# Fitting a Nanobody to a DUF4397 Domain, One Mutation at a Time

The target is a DUF4397 domain-containing protein from Clostridia; the sequence used here may be only one domain of it.

Target sequence: MFGNECCQQIVSILTDNGVVNFIISPNTYVVNEKRLRRGMNVAAFYDVNLPVPLIYPPQYQAVIITEKRPQENVMVDYFNNRLEAVNNSLKLNVGRGTDVVTPNGQRFTCNLRNRLLIVFYGATTRSIPPQTTPDKIIVMC

The binder is a nanobody, a single antibody domain that usually meets its target through three loops, CDR1, CDR2 and CDR3. Residues are numbered sequentially along each chain, so the binder's numbers do not follow an antibody scheme.

Starting nanobody: EVQLVESGGGLVQAGESLRLSCAASGSTISNSPGGWYRQPPGKQREGVAAITGRGSTQYAESVKGRFAISKANAKNTVYLQMNSLRPEDTAVYYCKVPIGYGIYWGQGTQVTVSS

Backbone model:
Amino acid sequence: MFGNECCQQIVSILTDNGVVNFIISPNTYVVNEKRLRRGMNVAAFYDVNLPVPLIYPPQYQAVIITEKRPQENVMVDYFNNRLEAVNNSLKLNVGRGTDVVTPNGQRFTCNLRNRLLIVFYGATTRSIPPQTTPDKIIVMC
Amino acid sequence: EVQLVESGGGLVQAGESLRLSCAASGSTISNSPGGWYRQPPGKQREGVAAITGRGSTQYAESVKGRFAISKANAKNTVYLQMNSLRPEDTAVYYCKVPIGYGIYWGQGTQVTVSS
Repeated sequence: MFGNECCQQIVSILTDNGVVNFIISPNTYVVNEKRLRRGMNVAAFYDVNLPVPLIYPPQYQAVIITEKRPQENVMVDYFNNRLEAVNNSLKLNVGRGTDVVTPNGQRFTCNLRNRLLIVFYGATTRSIPPQTTPDKIIVMC
Repeated sequence: EVQLVESGGGLVQAGESLRLSCAASGSTISNSPGGWYRQPPGKQREGVAAITGRGSTQYAESVKGRFAISKANAKNTVYLQMNSLRPEDTAVYYCKVPIGYGIYWGQGTQVTVSS
């Protein structure tokens, strides 16, 4: 299957563990349609179940990328019937102030259970799993 | 704190086998992909083998049929079985595991294959 290189870009992200490259394509969800710029603080996510090229620095197909504030945490995962992420890494206590939308910004009013969610949050409890009242959830239907 | 510790390297003769282990601590790797990279002397790091979260494997052409990657979730460990070793397999071998919010690398284990 041939790709269209003009429709793809590579973003190099400096992490604490070295440089990681992400391919941005027309299938990549860029939150708020933000044009990515050098020096922007971002969170980027790929599908761990898909094969990746065996090259260095590591290179992944970006599924989701978003600008993030330095004090902000962003998580993308499936959340179960109890709003717990896979591997029990986070539990959501959705509050009245939580902005819940679909990717185009429309308000989402159905239940959040058993869905892929992009979660923007600050503090968590010290429990297991850590719990948070997120600031924003994007529901990836 | 998440750590990856590689072991199993050493000095071997061409044609022999080694098994590398990459033990993770501080988090589970049960849904994580894993990978092995190597850096030959004087060359840049290159990918050797990868396993997806569901267990599908990939290999560099130079090692296909000789190397096998696996993951033992109960032991929180990624393995690289290296058979029919050649002098050109000499390198520092690094494991890579994306875990939770990070992509983690081990510190490396030396494999030296003499002719």

Every structure and binding effect described here was computed, not measured at the bench.

The starting design had no reliably modelled position on the target. Its loops could be located in the sequence, but nobody could say with confidence which target residues each one touched. It served as the first template. Each candidate was compared with the current template and replaced it only if it was predicted to be better.

## P33T

Pro33 sits in CDR1 of the binder. This mutation exchanged its rigid, nonpolar ring for threonine, which is smaller and carries a hydroxyl. What Pro33 touched on the target could not be said, because the template had no dependable pose.

The candidate was predicted to bind more weakly, so the starting design remained the template. Thr33 could not be placed reliably either, so the contacts do not explain the result.

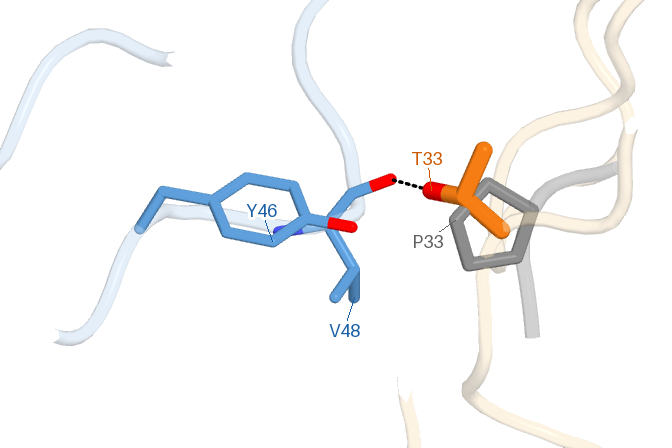
Close-up of P33T, with the old side chain in gray, the new one in orange, and the target's Tyr46 and Val48 in blue. Each close-up shows one of several predicted models, with close polar atoms joined by dashes; only those that persist from model to model count as bonds in the text.

## I103F

Ile103 lies toward the end of CDR3. The mutation to phenylalanine kept the position hydrophobic but replaced a branched aliphatic side chain with a larger, flat aromatic one. The partners of Ile103 were still unknown at this stage.

I103F was expected to be a weaker binder, and the template did not change. No trustworthy contacts were available for Phe103. Its extra bulk may have been hard to accommodate, but that is only a guess from size.

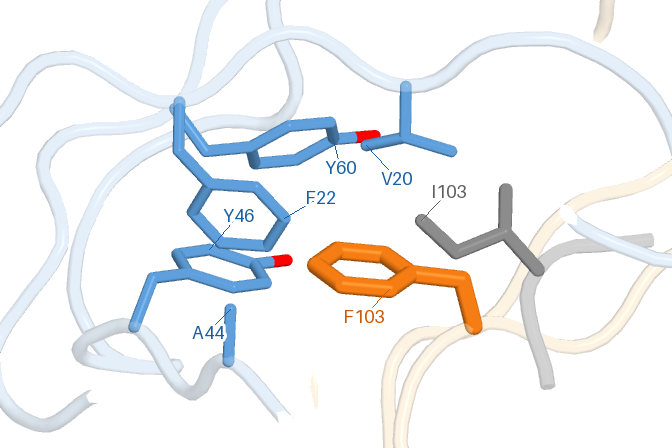
Close-up of I103F, drawn with the target's Val20, Phe22, Ala44, Tyr46 and Tyr60.

## T52A

Thr52 belongs to CDR2. Changing it to alanine removed the hydroxyl and shortened the side chain to a single methyl group. As before, the template gave no firm picture of what Thr52 touched.

The mutation was predicted to be deleterious, and the starting design was kept once more. Ala52 had no dependable contacts to examine. Alanine offers less surface and no side-chain hydrogen bond, which may have mattered.

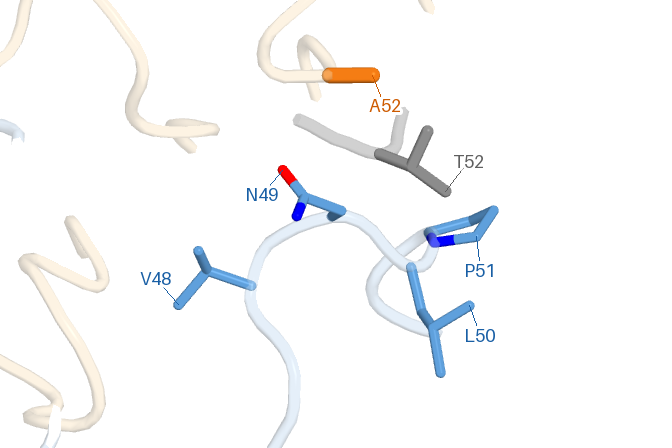
Close-up of T52A, drawn with the target's Val48, Asn49, Leu50 and Pro51.

## G100Q

Gly100 is in the middle of CDR3. Glycine has no side chain beyond a hydrogen, so this mutation added a long, polar, uncharged group where there had been none. Any contact made by Gly100 itself was unknown.

This candidate was predicted to bind more tightly and became the new template. Its pose could now be read: Gln100 lightly touched Met75 and Ser89 of the target. Those contacts were slim, so they account for the gain only in part. A likely contribution is simply that glutamine has a side chain able to reach the target, and glycine does not.

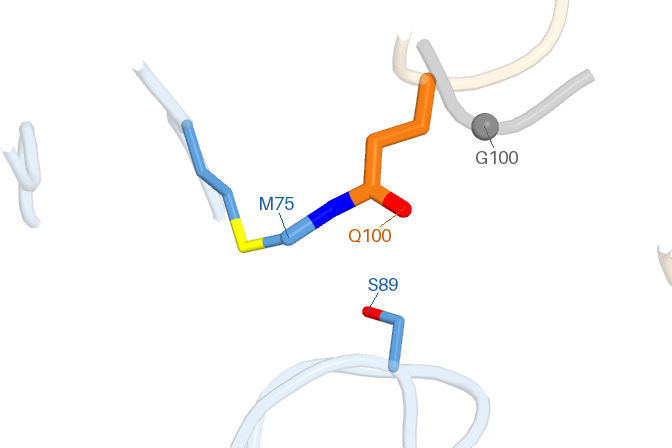
Close-up of G100Q, drawn with the target's Met75 and Ser89.

## I103W

With a readable template, position 103 could be described properly. The side chain of Ile103 rested against Val20 and Tyr60 of the target, while its backbone hydrogen-bonded to the target's Asn17. This mutation put tryptophan, the largest natural side chain, in its place.

I103W was predicted to impair binding severely, and the G100Q design stayed as the template. The reliable pose was lost, so no contacts could be assigned to Trp103. Together with the earlier phenylalanine result, this suggests that the spot beside Val20 and Tyr60 suits a compact aliphatic side chain better than a bulky aromatic one.

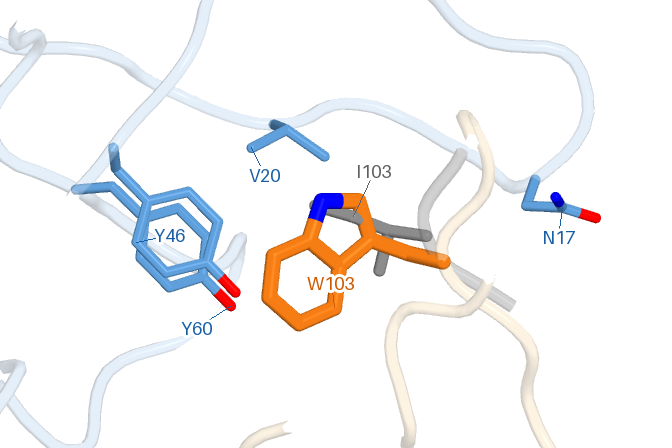
Close-up of I103W, drawn with the target's Asn17, Val20, Tyr46 and Tyr60.

## N31T/G53S

This candidate carried two mutations in different loops. In CDR1, Asn31 hydrogen-bonded to the target's Asn87; threonine is shorter and lacks the amide group. In CDR2, Gly53 formed a backbone-to-backbone hydrogen bond with the target's Val48; serine added a small polar side chain there.

The pair was expected to make a weaker binder, and the template was unchanged. Neither new residue could be placed with confidence. Losing the amide of Asn31 is one plausible cause, but this candidate alone could not separate the two mutations.

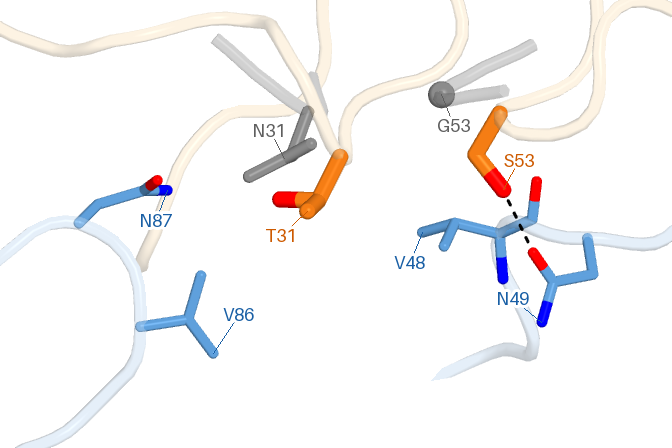
Close-up of N31T and G53S, drawn with the target's Val48, Asn49, Val86 and Asn87.

## P98D

Pro98 lies near the start of CDR3, where its ring sat against Tyr46 of the target. The mutation to aspartate replaced a nonpolar side chain with a negatively charged one.

P98D was predicted to bind far more tightly than the template and took its place. Asp98 hydrogen-bonded to both Tyr46 and Tyr60 of the target while also lying against both. The likely reason is that a carboxylate can hydrogen-bond with tyrosine hydroxyls, which the side chain of proline cannot do.

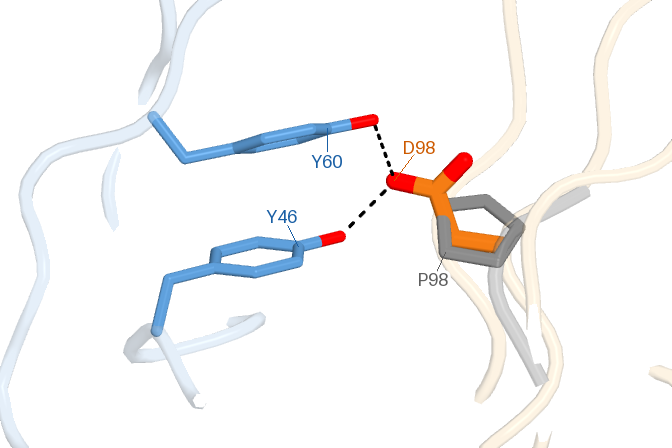
Close-up of P98D, drawn with the target's Tyr46 and Tyr60.

## S30R/Y101Q

Two mutations again came together. Ser30, in CDR1, had no lasting contact with the target, and arginine made it long and positively charged. Tyr101, in CDR3, only grazed the target's Met75, and glutamine replaced its aromatic ring with a slimmer polar chain.

The double mutation was predicted to be beneficial and was carried forward as the new template. The backbone of residue 30 now hydrogen-bonded to the target's Asn87, while Gln101 made no lasting contact. Because that new bond came from the backbone, the contacts do not show that arginine's charge was responsible. Nor can the gain be assigned to one mutation, since neither was tried alone.

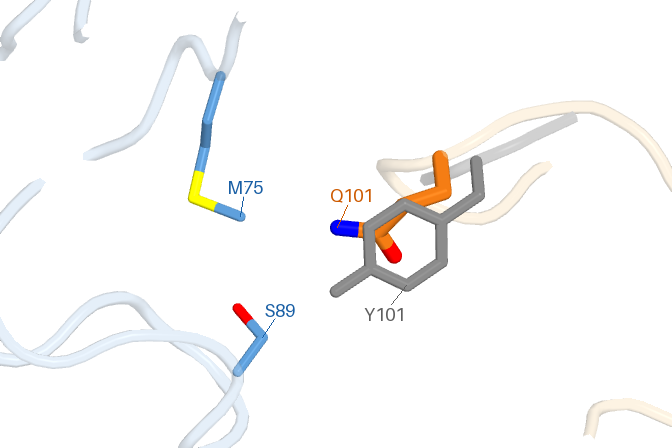
Close-up of Y101Q, one of the two mutations in this candidate, drawn with the target's Met75 and Ser89.

## A50Q

Ala50, in CDR2, had only a faint contact with Leu54 of the target. Glutamine offered a much longer side chain with a polar end.

The mutation was predicted to be neutral, and the template was retained. Yet the contacts shifted considerably. Gln50 lay against Pro51, Val52 and Leu54, and its side chain hydrogen-bonded to the backbone of Val52. The binder's Thr52 also gained a contact with Pro51. In exchange, the binder's Pro33 lost its contact with Tyr46, and its Gln58 lost a hydrogen bond to that same Val52 backbone. The gains and losses probably offset each other.

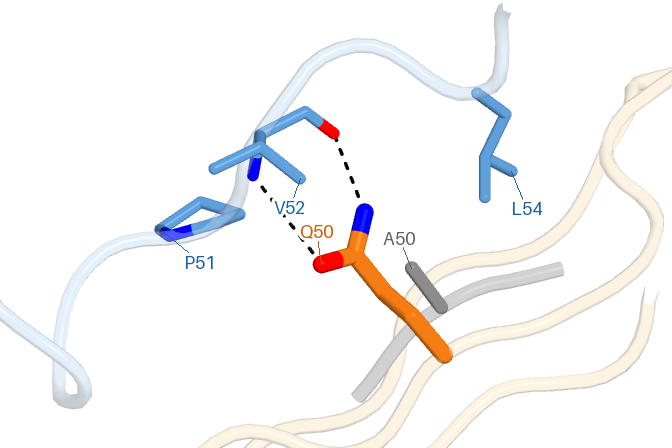
Close-up of A50Q, drawn with the target's Pro51, Val52 and Leu54.

## G53A

Gly53 was still joined to the target's Val48 by a backbone-to-backbone hydrogen bond. Alanine added one methyl group, the smallest possible nonpolar extension.

No real change in binding was predicted, so the template stayed. The backbone bond survived, and the new methyl rested against Val48. That small extra contact appears to have been worth little.

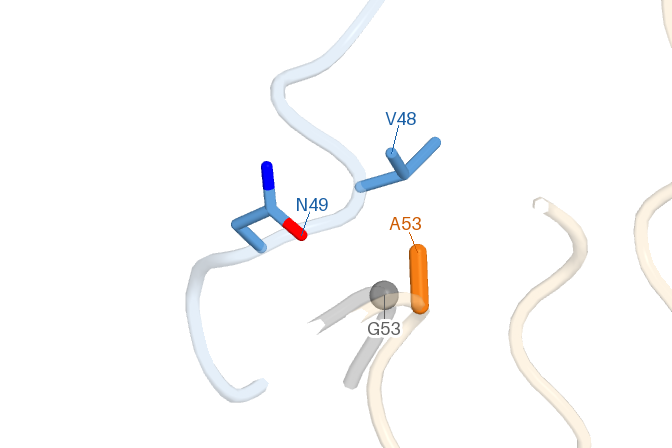
Close-up of G53A, drawn with the target's Val48 and Asn49.

## G53S

The same glycine, with the same backbone bond to Val48, was next changed to serine. This repeated half of the earlier double mutation, now by itself and on a newer template.

G53S was predicted to bind about as well as the template, which was kept. Ser53 preserved the backbone bond and touched Val48 with its side chain, while the neighboring Arg54 of the binder lost its backbone hydrogen bond to the target's Asn49. The small gain and the loss may have balanced out. The result also makes N31T the likelier source of the earlier double mutation's trouble, though the templates differed.

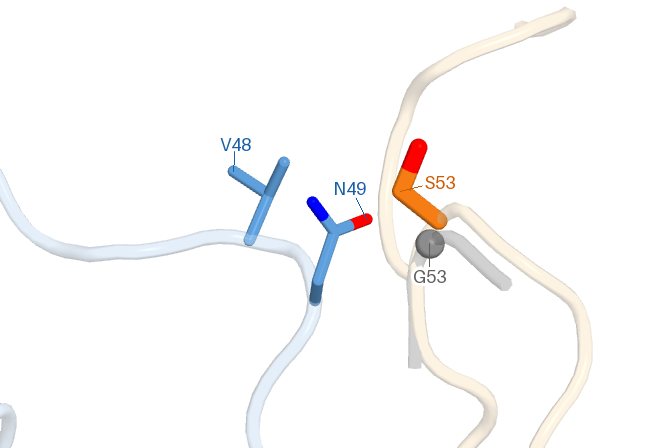
Close-up of G53S, drawn with the target's Val48 and Asn49.

## Y104R

Tyr104 sits at the end of CDR3 and made only slight contact with the target's Asn17. Arginine replaced its aromatic ring with a long, flexible, positively charged chain.

Y104R was expected to be a stronger binder, and it became the template. Arg104 lay more fully against Asn17, and the binder's Ile103 gained a contact with the target's Pro58. Positive charge may also have helped, since the target's Asp16 is next to Asn17 in sequence, although no direct contact with Asp16 was seen.

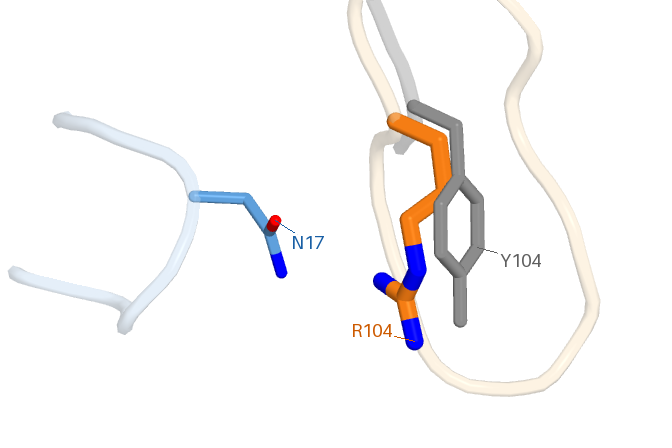
Close-up of Y104R, drawn with the target's Asn17.

## R104E

This mutation reversed the charge at the position just changed. Arg104 lay against Asn17; glutamate is also polar and flexible, but shorter and negative.

The candidate was predicted to bind more weakly, leaving Arg104 in the template. Glu104 kept only a marginal contact with Asn17. Two side-chain hydrogen bonds elsewhere in the binder also disappeared: Gln100 to the backbone of Val76, and Trp105 to the backbone of Asn17. Negative charge near Asp16 may be unfavorable, which would fit both results at this position.

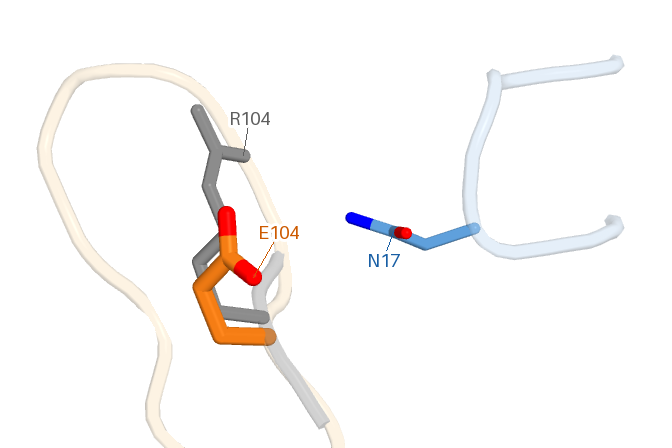
Close-up of R104E, drawn with the target's Asn17.

## R54T

Arg54, in CDR2, met Asn49 of the target in two ways: its side chain lay against it, and its backbone hydrogen-bonded to it. Threonine is much shorter and uncharged.

The predicted effect was neutral, and the template was unchanged. Thr54 still lay against Asn49, but the backbone hydrogen bond was gone. Neither that bond nor arginine's charge seems to have contributed much here.

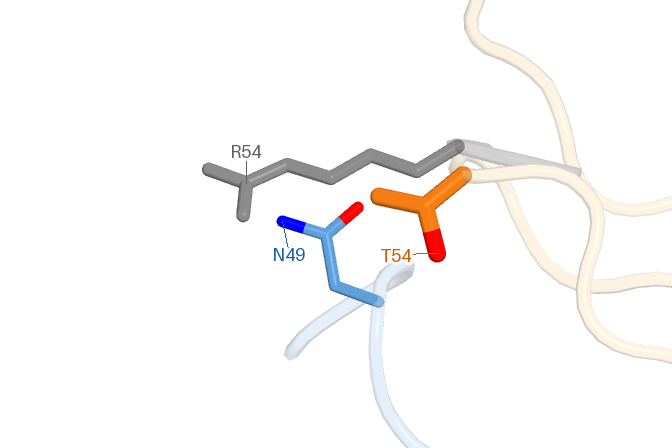
Close-up of R54T, drawn with the target's Asn49.

## G53A on the Arg104 template

Alanine was tried at position 53 a second time, now with Arg104 present. Gly53 still held its backbone-to-backbone hydrogen bond with Val48.

Once more, the candidate was predicted to be on par with the template, which remained in place. Ala53 kept the bond and touched Val48 with its methyl group, just as before. The small added contact again seems to have made little difference.

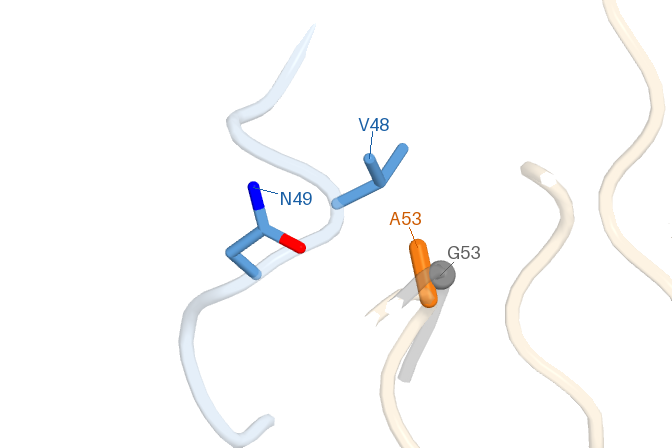
Close-up of G53A on the Arg104 template, drawn with the target's Val48 and Asn49.

## The final design

The best design was the Y104R candidate, which carried S30R, P98D, G100Q, Y101Q and Y104R together. It was predicted to bind far more tightly than the starting nanobody, and its pose was modelled with confidence.

Final nanobody: EVQLVESGGGLVQAGESLRLSCAASGSTIRNSPGGWYRQPPGKQREGVAAITGRGSTQYAESVKGRFAISKANAKNTVYLQMNSLRPEDTAVYYCKVDIQQGIRWGQGTQVTVSS

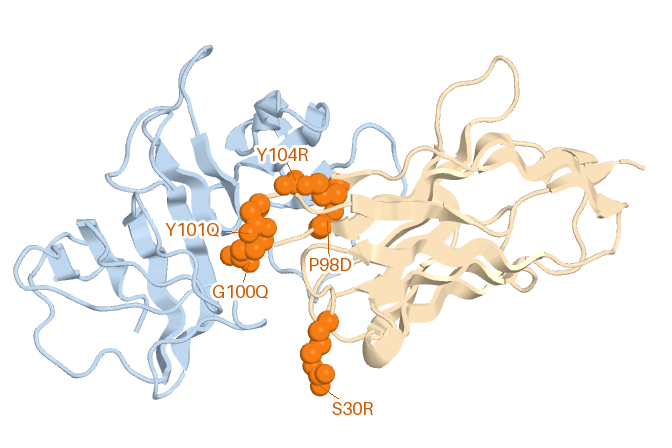
The whole final complex, with the target in pale blue, the binder in pale orange, and the side chains that differ from the start shown as orange spheres.

## What this target wants from a binder

CDR3 carried the clearest lessons. At position 98, the predictions favor an acidic side chain that can hydrogen-bond to the target's Tyr46 and Tyr60; proline did much worse. At 103, they favor isoleucine, which lay against Val20 and Pro58 in the final model. Both larger aromatics are best avoided there.

At position 104, near Asn17, the predictions favor a long, positively charged side chain over tyrosine, and negative charge should be avoided. At 100, glutamine was favored over glycine, and in the final model it touched Met75 and hydrogen-bonded to the backbone of Val76.

In CDR1, keeping Pro33 and Asn31 is the safer course, though Asn31 was tested only alongside another mutation. Arg30 and Gln101 are favored as a pair, with their separate contributions unknown.

CDR2 was more forgiving. Thr52 is worth keeping, because alanine was predicted to be worse. Position 53 tolerated glycine, alanine or serine, all of which kept the backbone bond to Val48. Positions 50 and 54 also accepted the changes tried, without benefit.

Other binder residues supported the final model but were never varied. Tyr37 and Trp105 combined aromatic contacts with hydrogen bonds to the target's backbone, Gln58 did something similar at Pro51 and Val52, and Lys96 hydrogen-bonded to Tyr60. They are reasonable to preserve, but their importance remains untested.

The broader lesson is that new contacts alone did not guarantee a predicted gain. The largest one came where a new side chain matched the chemistry of the target residues beside it.